Q: The target is a SecDF P1 head subdomain domain-containing protein from Bacteroidales.

Target sequence: MKTIYLILSICCTLLANGANKQDANGWYFITDSRTNAFDPSPIVTVADFEMLRIDSLLNTENTMTYVLTGKVKAGKIKTWADATEKATGKQIGFLYNGKIITAPQVNMKIENGNFLISSPELIEDREKILTIFEQLKKEMK

Starting minibinder: MEILEEMKRVHRELKAKFGVNVYASDFGVHMVNADFDDDDGGEEKREFLRLFLEYLRLYKKLRQ

Folding the sequences together gives this model.
């Protein structure tokens, strides 16, 4: 009897320790904006991306600012449109290495597969944007 | 105060031009239906990004 309880305890510990690190980088529905809780069933993953690039713009203070612009593959455009329609007025989040790094509110159904990845922390951090970009490009295949 | 008023102005412009609401938070940055894939030098894309990045810059300054 006691041996069975020890095995179950070990299994529960192992499951809790590994779950977030195995979630694919990609877009997820946010379920609690205070905690960044998300539905672990991804909307799309980085493998579903057709295009990703860094767009940059010099602002009126002569500071360069950056955003990642991207588009899902043609076979995922309907998936993206349906998910953004479902999420209208709610948030979706981009998971990067186990952490939601941006969680925009969706304004409308997005029918062209487009998305942005950006936040106040990223717009002036060239090195971080380059690091994220290069990792995601490798994952896109 | 000045930052908040400028953010309101940029929000109004984003809403008027693109139908987009922006929210002041680390996670409240918006997605848009604008076509970015075939027109890298497009006036519409550049104008949206100018306003969008300006809003984020102002929000970052507000939090400091």
């Amino acid at each position: 009897m006691k041996t069975i309880y020890l095995i179950l305890s070990i299994c529960c510990t192992l499951l809790a320790n590994g779950a977030n690190k195995q979630d694919a980088n990609g877009w997820y529905f946010i379920t609690d904006s205070r905690t960044n809780a998300f539905d672990p069933s991804p909307i799309v993953t980085v493998a579903d991306f057709e295009m990703l690039r860094i767009d940059s713009l010099l602002n009126t203070e002569n500071t360069m600012t950056y955003v990642l612009t991207g588009k899902v593959k043609a076979g995922k455009i309907k998936t993206w449109a349906d998910a953004t329609e479902k999420a209208t007025g709610k948030q979706i989040g981009f998971l990067y290495n186990g952490k939601i790094i941006t969680a925009p509110q969706v304004n409308m159904k997005i029918e062209n597969g487009n998305f942005l990845i950006s936040s106040p922390e990223l717009i002036e951090d060239r090195e971080k944007i380059l690091t994220i970009f290069e990792q995601l490009k490798k994952e896109m295949k | 105060m000045e930052i908040l008023e400028e953010m309101k102005r940029v929000h109004r412009e984003l809403k008027a031009k693109f139908g987009v609401n922006v929210y002041a938070s680390d996670f409240g940055v918006h997605m848009v239906n604008a076509d970015f894939d075939d027109d890298d030098g497009g006036e519409e894309k550049r104008e949206f990004l100018r306003l969008f990045l300006e809003y984020l810059r102002l929000y970052k300054k507000l939090r400091q």

A: All structures and binding effects here are predicted by computation, not measured.

Q: Judge the first step, binder phenylalanine 52 to tyrosine: does predicted binding drop?

A: No, it holds steady. Phe52, in the binder's second helix, rests against target Leu116 and Ser118. With the added hydroxyl, the ring keeps only Leu116 and the binder shifts, gaining a contact with target Val67 but losing some with Gln105. The starting design stays.

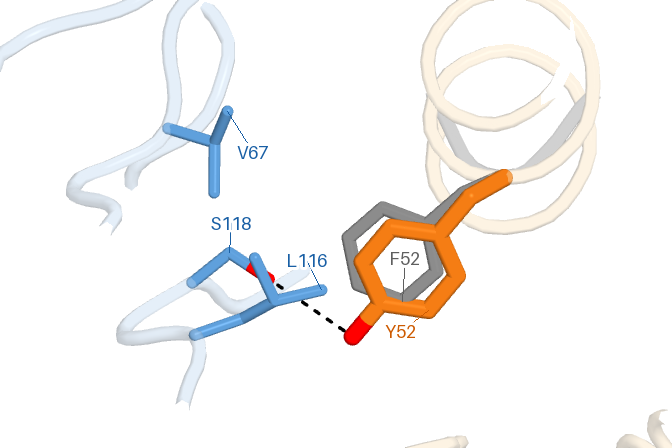
Phenylalanine 52 to tyrosine, with the old side chain gray, the new one orange, and target Val67, Leu116 and Ser118 blue. Only one of the repeated predictions is pictured each time, with dashes for its possible hydrogen bonds; a bond that most other predictions lack is treated as absent in the text.

Q: How would binding shift if the binder took on leucine 56 to methionine?

A: It would probably not shift, so leucine stays. Both hydrophobic side chains reach from the second helix to target Ser119, Pro120 and Ile123, apparently doing the same job.

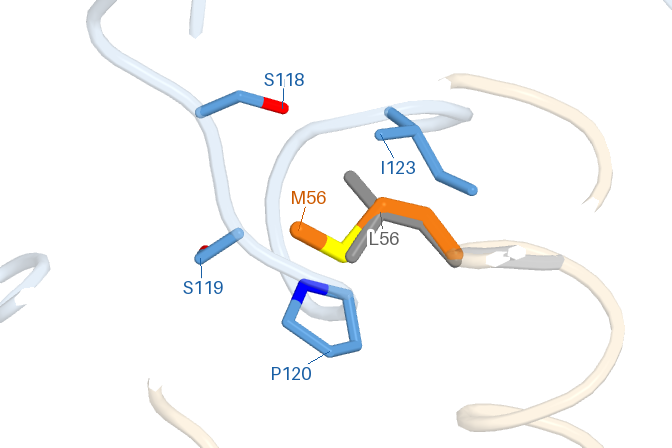
Leucine 56 to methionine, beside target Ser118, Ser119, Pro120 and Ile123.

Q: Should histidine 30 to serine, valine 32 to alanine and leucine 56 to glutamate be avoided?

A: Not necessarily; the set is predicted to be neutral, though it is not kept. In the binder's loop, Ser30 retains a hydrogen bond to target Asn107 but loses the one to Gln105, and position 32 stays peripheral. Binder Glu56 preserves leucine's packing and adds hydrogen bonds to target Ser118 and the Ser119 backbone, which may offset the cost of placing a charge there.

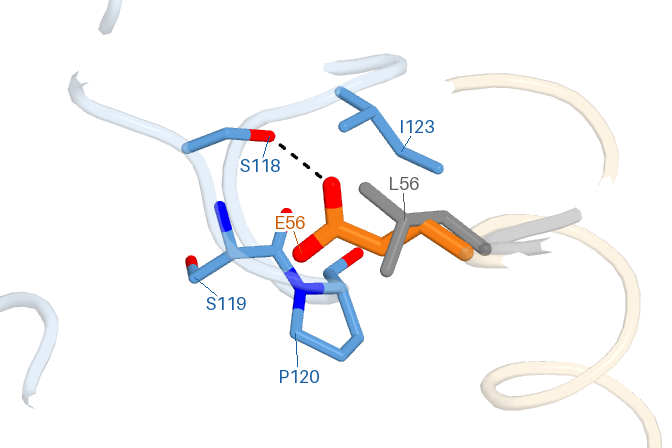
Leucine 56 to glutamate, beside target Ser118, Ser119, Pro120 and Ile123.

Q: What would you expect from phenylalanine 27 to leucine, aspartate 38 to leucine and glycine 41 to aspartate?

A: Expect stronger binding, probably; this becomes the best design so far. Two idle binder loop positions engage: Leu38 lies against target Thr69, Asn114 and Leu116, and Asp41 forms a salt bridge with target Arg53, although near the like-charged Asp55. These gains plausibly outweigh the packing lost at binder position 27, but no single replacement can take the credit.

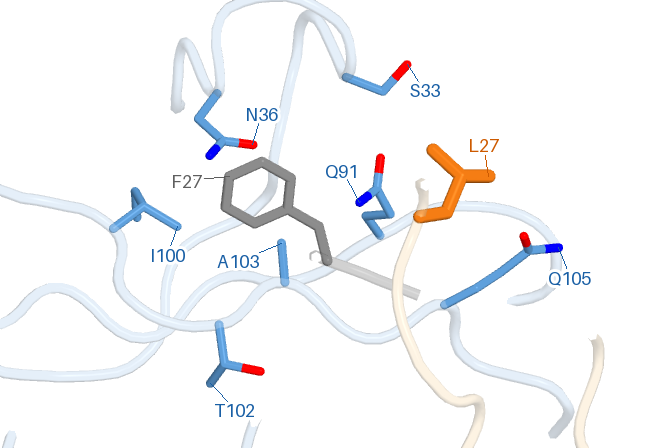
Phenylalanine 27 to leucine, with target Asn36, Thr102 and Ala103 among the neighbors.

Q: How does a variant with asparagine 21 to methionine, leucine 49 to phenylalanine and leucine 53 to valine compare with the best design so far?

A: Its predicted affinity falls far short. Binder Met21 keeps its backbone bond to target Asn107. On the helix, the shorter Val53 no longer reaches target Ile123, while the bulky Phe49 trades target Val67 for Thr69 and Leu116, and binder Leu38 loses Thr69. The two helix leucines may simply fit this surface better.

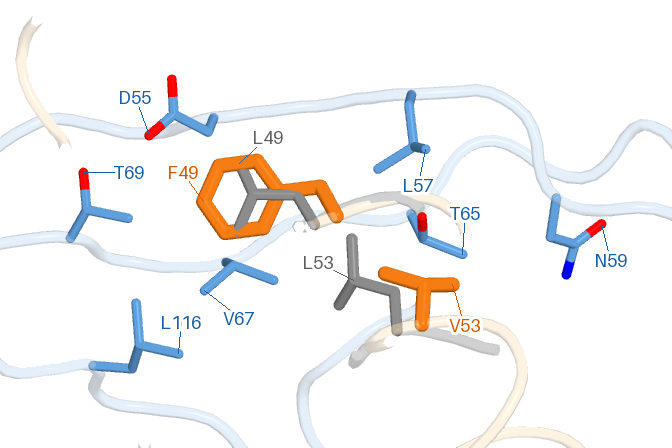
Leucine 49 to phenylalanine and leucine 53 to valine, near target Leu57, Thr65, Val67 and Thr69.

Q: Judge aspartate 40 to tyrosine, phenylalanine 48 to aspartate and leucine 53 to lysine: does binding drop?

A: Yes, it is predicted to drop sharply. Binder Asp40 has no lasting contact to lose, but Phe48 covers target Leu116, and Leu53 meets target Leu57, Thr65 and Ile123. The variant cannot be placed reliably, so it is only an inference that charges suit these largely nonpolar patches poorly.

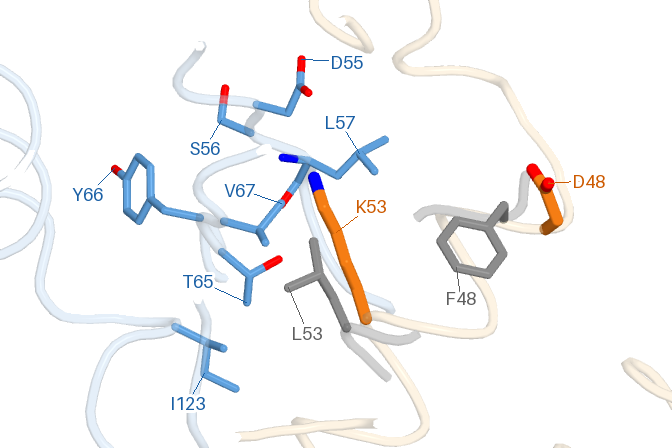
Leucine 53 to lysine and phenylalanine 48 to aspartate, laid onto the earlier pose near target Leu57, Thr65 and Ile123.

Q: How would binding shift with methionine 31 to glutamine?

A: It would probably stay level, and methionine remains. This binder loop position exchanges contact with target Asn114 for contact with Pro104 and a backbone hydrogen bond with Gln105, seemingly an even trade.

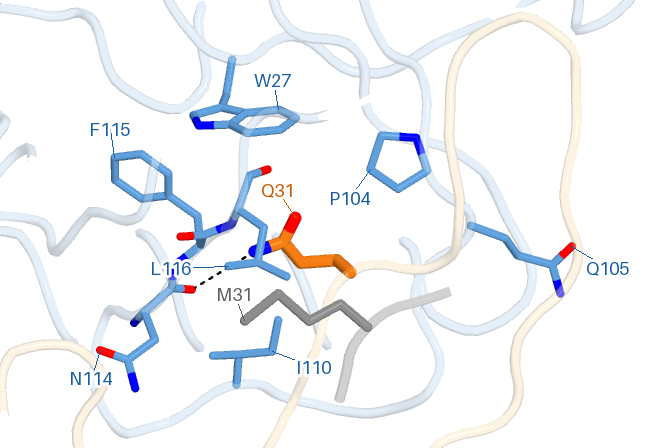
Methionine 31 to glutamine, near target Pro104, Gln105 and Asn114.

Q: Should leucine 27 to serine, leucine 49 to lysine and glutamate 54 to histidine be avoided?

A: Yes, modelled binding drops steeply, and no dependable bound arrangement emerges. Binder Leu27 and Glu54 only graze the target, whereas Leu49 sits against target Asp55, Leu57 and Val67. A charge beside those last two hydrophobic residues is the likeliest problem, though it is not tested alone.

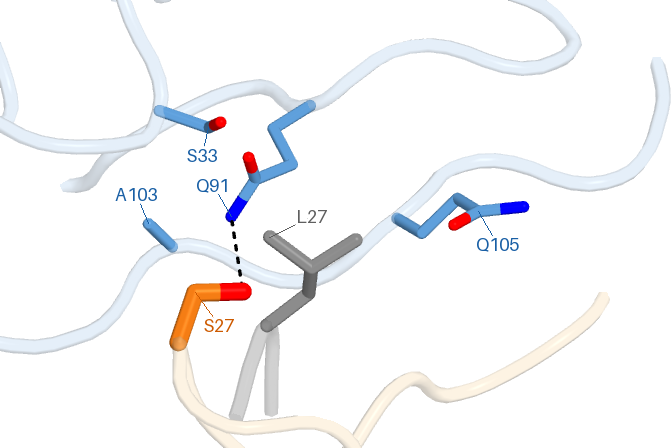
Leucine 27 to serine, with target Ser33, Gln91, Ala103 and Gln105.

Q: What would you expect from methionine 31 to isoleucine, leucine 38 to aspartate and glutamate 54 to aspartate?

A: Expect weaker binding, likely. Binder Asp38 gives up leucine's hold on target Thr69, Asn114 and Leu116, Ile31 slips off target Asn114, and position 54 has little to lose. The salt bridges to target Lys71 and Arg53 also vanish, suggesting that the loop loosens more widely.

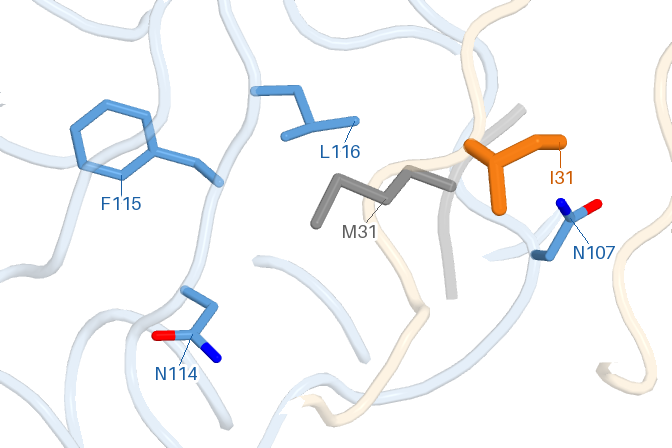
Methionine 31 to isoleucine, with target Asn107, Asn114, Phe115 and Leu116.

Q: How do leucine 27 to phenylalanine, histidine 30 to phenylalanine and lysine 45 to asparagine together compare with the best design so far?

A: They fall short in predicted affinity. Both rings find partners, Phe27 at target Asn36 and Phe30 along target Pro104 to Val106. However, binder Asn45 cannot keep lysine's salt bridge to target Asp55, and binder Asp41 loses its bridge to Arg53. The new packing apparently fails to repay such losses.

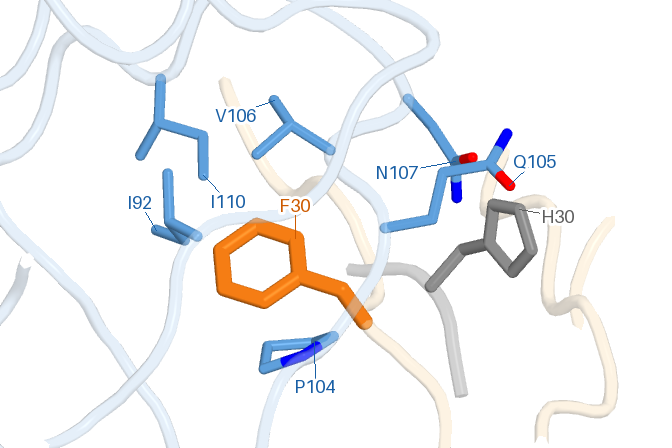
Histidine 30 to phenylalanine, near target Pro104, Gln105 and Val106.

Q: Judge leucine 27 to serine, leucine 38 to aspartate and leucine 53 to alanine: does binding drop?

A: Yes, computed binding drops. Binder Ser27 stays marginal. Asp38 pairs with target Lys71, but binder Asp37 loses that same partner, and the bridge to target Asp55 goes too. Binder Ala53 scarcely reaches target Leu57, Thr65 and Ile123. Losing leucine packing at both 38 and 53 is a plausible cause.

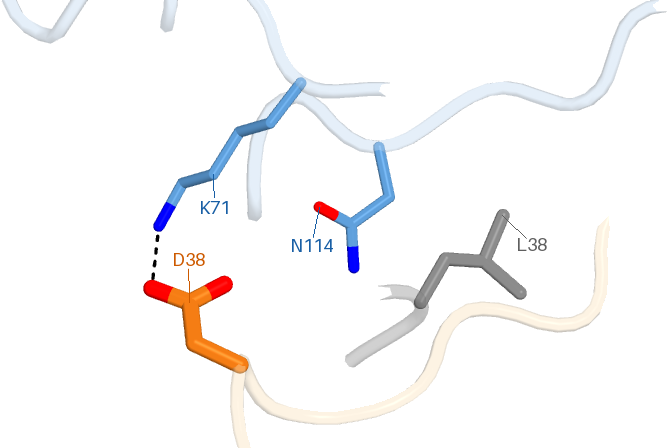
Leucine 38 to aspartate, with the old binder laid onto the new pose beside target Lys71 and Asn114.

Q: How would binding shift with valine 32 to proline, alanine 34 to valine and leucine 56 to methionine?

A: It would probably strengthen, making this the best design so far. Binder Pro32 meets target Leu116 where valine meets Met108, Val34 keeps the backbone bond to target Asn112, and Met56 adds target Ser118. Binder Met31 also gains target Trp27, while Leu38 leaves Leu116. Since Met56 alone is neutral in an earlier step, the loop replacements may matter, perhaps through proline restricting the backbone.

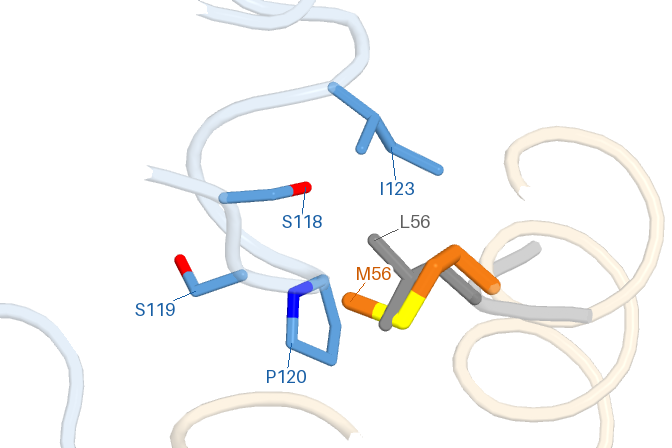
Leucine 56 to methionine, with target Ser118, Ser119, Pro120 and Ile123.

Q: Should aspartate 26 to leucine, methionine 31 to threonine and methionine 56 to aspartate be avoided?

A: Yes, predicted binding drops greatly. Binder position 26 stays unengaged. Thr31 retains target Phe115 but loses Trp27, Pro104 and the backbone bond with Gln105. Binder Asp56 hydrogen-bonds to target Ser118 but abandons Ser119 and Pro120. Both side chains may be too short, since the longer glutamine at 31 and glutamate at 56 are tolerated in earlier steps.

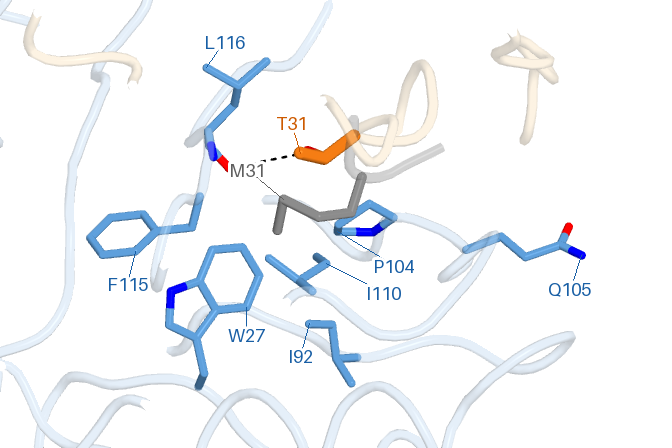
Methionine 31 to threonine, near target Trp27, Pro104, Gln105 and Phe115.

Q: What would you expect from leucine 27 to alanine, aspartate 35 to asparagine and arginine 57 to valine?

A: Expect roughly unchanged binding, so none carries forward. Binder Ala27 picks up target Gln91, and Asn35 still only brushes target Asn112. Val57 forfeits arginine's salt bridge with target Glu61, which suggests that this pair is dispensable.

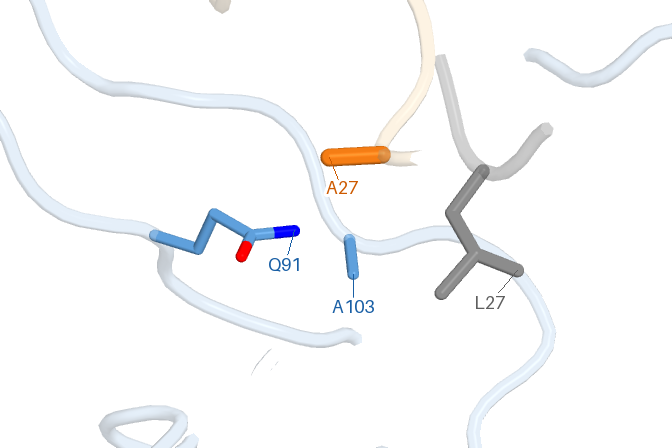
Leucine 27 to alanine, with the old binder laid onto the new pose near target Gln91 and Ala103.

Q: How does the variant with asparagine 21 to serine, arginine 57 to leucine and tyrosine 59 to tryptophan compare?

A: Its predicted affinity closely matches the best design so far, which stays. Binder Ser21 makes a backbone bond to target Asn107, and Leu57 swaps the bridge to target Glu61 for packing against Glu124. Trp59 covers target Pro120 as tyrosine does, with no evident benefit from the larger ring.

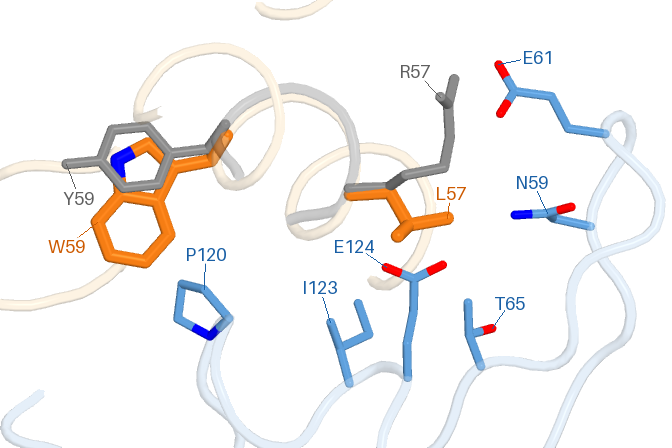
Arginine 57 to leucine and tyrosine 59 to tryptophan, near target Glu61, Pro120 and Glu124.

Q: Judge histidine 30 to serine by itself: does binding drop?

A: No, it is predicted to climb, giving a new best design so far. Serine still touches target Gln105, but the hydrogen bond moves from there to Asn107, and binder Tyr23 now settles against Asn107 too. The smaller side chain may make room for that ring. The same replacement shows no gain in its earlier combination, so context seems to matter.

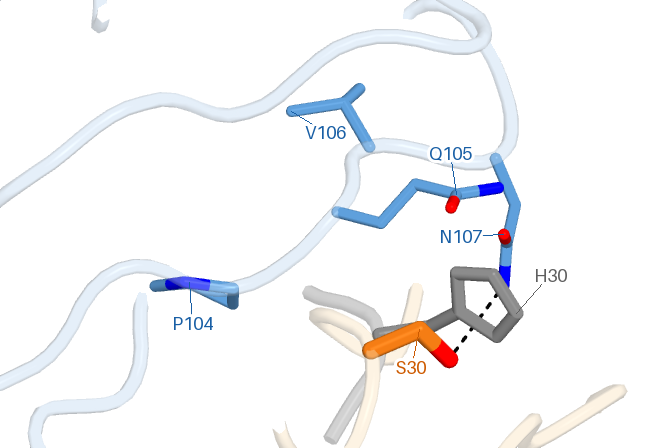
Histidine 30 to serine, beside target Pro104, Gln105, Val106 and Asn107.

Q: How would binding shift with histidine 11 to lysine, methionine 31 to glutamine and asparagine 33 to glycine?

A: It would likely weaken. Position 11, in the binder's first helix, makes no lasting contact. Gln31 gains hydrogen bonds to the target backbone but loses packing against target Trp27 and Leu116. Gly33 largely gives up target Met108 and Ile110 and may make the loop floppier. Glutamine alone is neutral in an earlier design, so the blame remains uncertain.

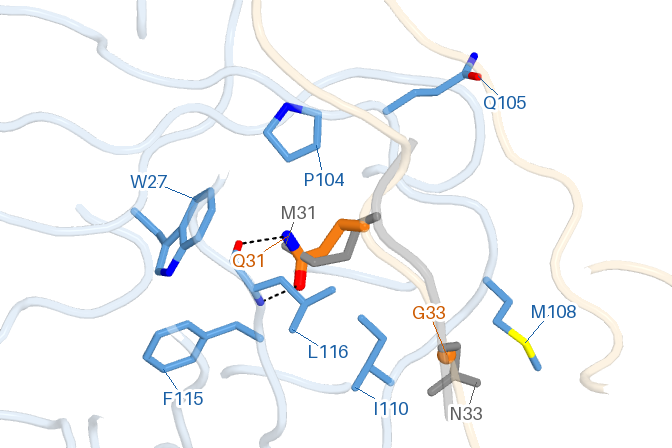
Methionine 31 to glutamine and asparagine 33 to glycine, near target Trp27, Met108, Ile110 and Leu116.

Q: Should valine 29 to methionine be avoided?

A: Yes, binding is expected to drop. Either side chain at this binder loop position merely skims the target around Pro104, so the contacts do not explain the loss.

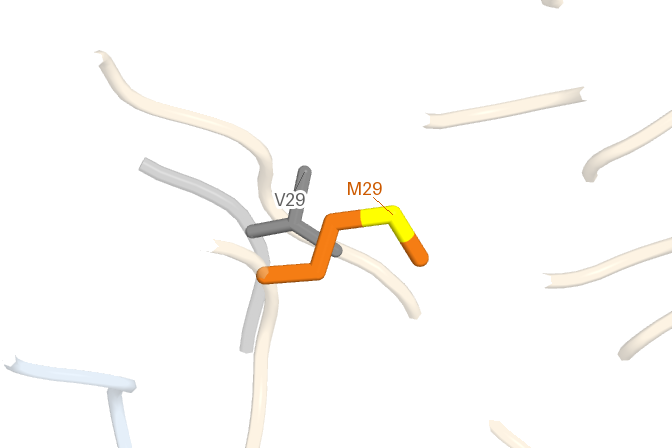
Valine 29 to methionine, with no target residue close enough to draw.

Q: What would you expect from proline 32 to tryptophan, lysine 45 to serine and arginine 50 to phenylalanine?

A: Expect much weaker binding, likely. Binder Trp32 still meets target Leu116, and Phe50 gains target Asn59 and Thr60. But Ser45 loses the bridge to target Asp55, binder Asp41 loses its bridge to Arg53, and Met31 moves from target Trp27 to other hydrophobic partners. Broken charge pairs and a reshaped loop could both contribute.

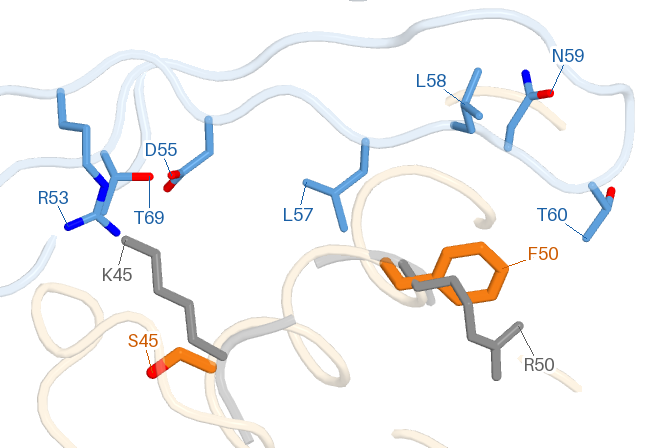
Arginine 50 to phenylalanine and lysine 45 to serine, near target Arg53, Asp55, Asn59 and Thr60.

Q: Which design is best overall?

A: The one that follows the lone histidine 30 to serine step, predicted to bind far better than the start, with a confidently modelled interface. It also carries phenylalanine 27 to leucine, valine 32 to proline, alanine 34 to valine, aspartate 38 to leucine, glycine 41 to aspartate and leucine 56 to methionine.

Final sequence: MEILEEMKRVHRELKAKFGVNVYASDLGVSMPNVDFDLDDDGEEKREFLRLFLEYMRLYKKLRQ

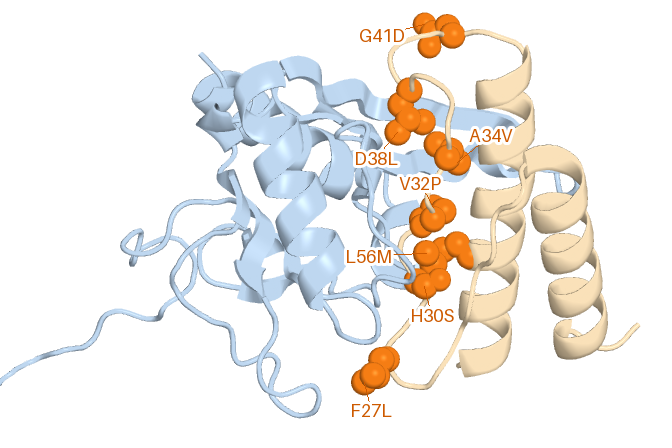
The whole final complex, with the target pale blue, the binder pale orange and side chains that differ from the start as orange spheres.

Q: What does this target want from a binder?

A: The predictions favor a hydrophobic face on the second helix. Binder Phe48 and Phe52 cover target Leu116, Leu49 and Leu53 lie across target Leu57, Thr65, Val67 and Ile123, and a long side chain such as Met56 spans target Ser118 to Pro120. Every combination replacing binder Phe48, Leu49 or Leu53 fares worse.

In the binder's loop, they favor a small hydrogen-bonding Ser30 by target Asn107, the only gain traced to a single replacement. Grouped replacements also support Met31 against target Trp27 and Phe115, Pro32 on target Leu116, and a nonpolar Leu38 on target Thr69 and Asn114. Complementary charges appear useful where binder Asp41 and Lys45 meet target Arg53 and Asp55, whereas binder Arg57 seems replaceable.

The predictions disfavor charges at binder positions 48, 49 and 53, short side chains at 31, 53 and 56, aspartate at 38 and the loss of Lys45, though each of these warnings rests on combined replacements. Methionine at 29 is disfavored even on its own.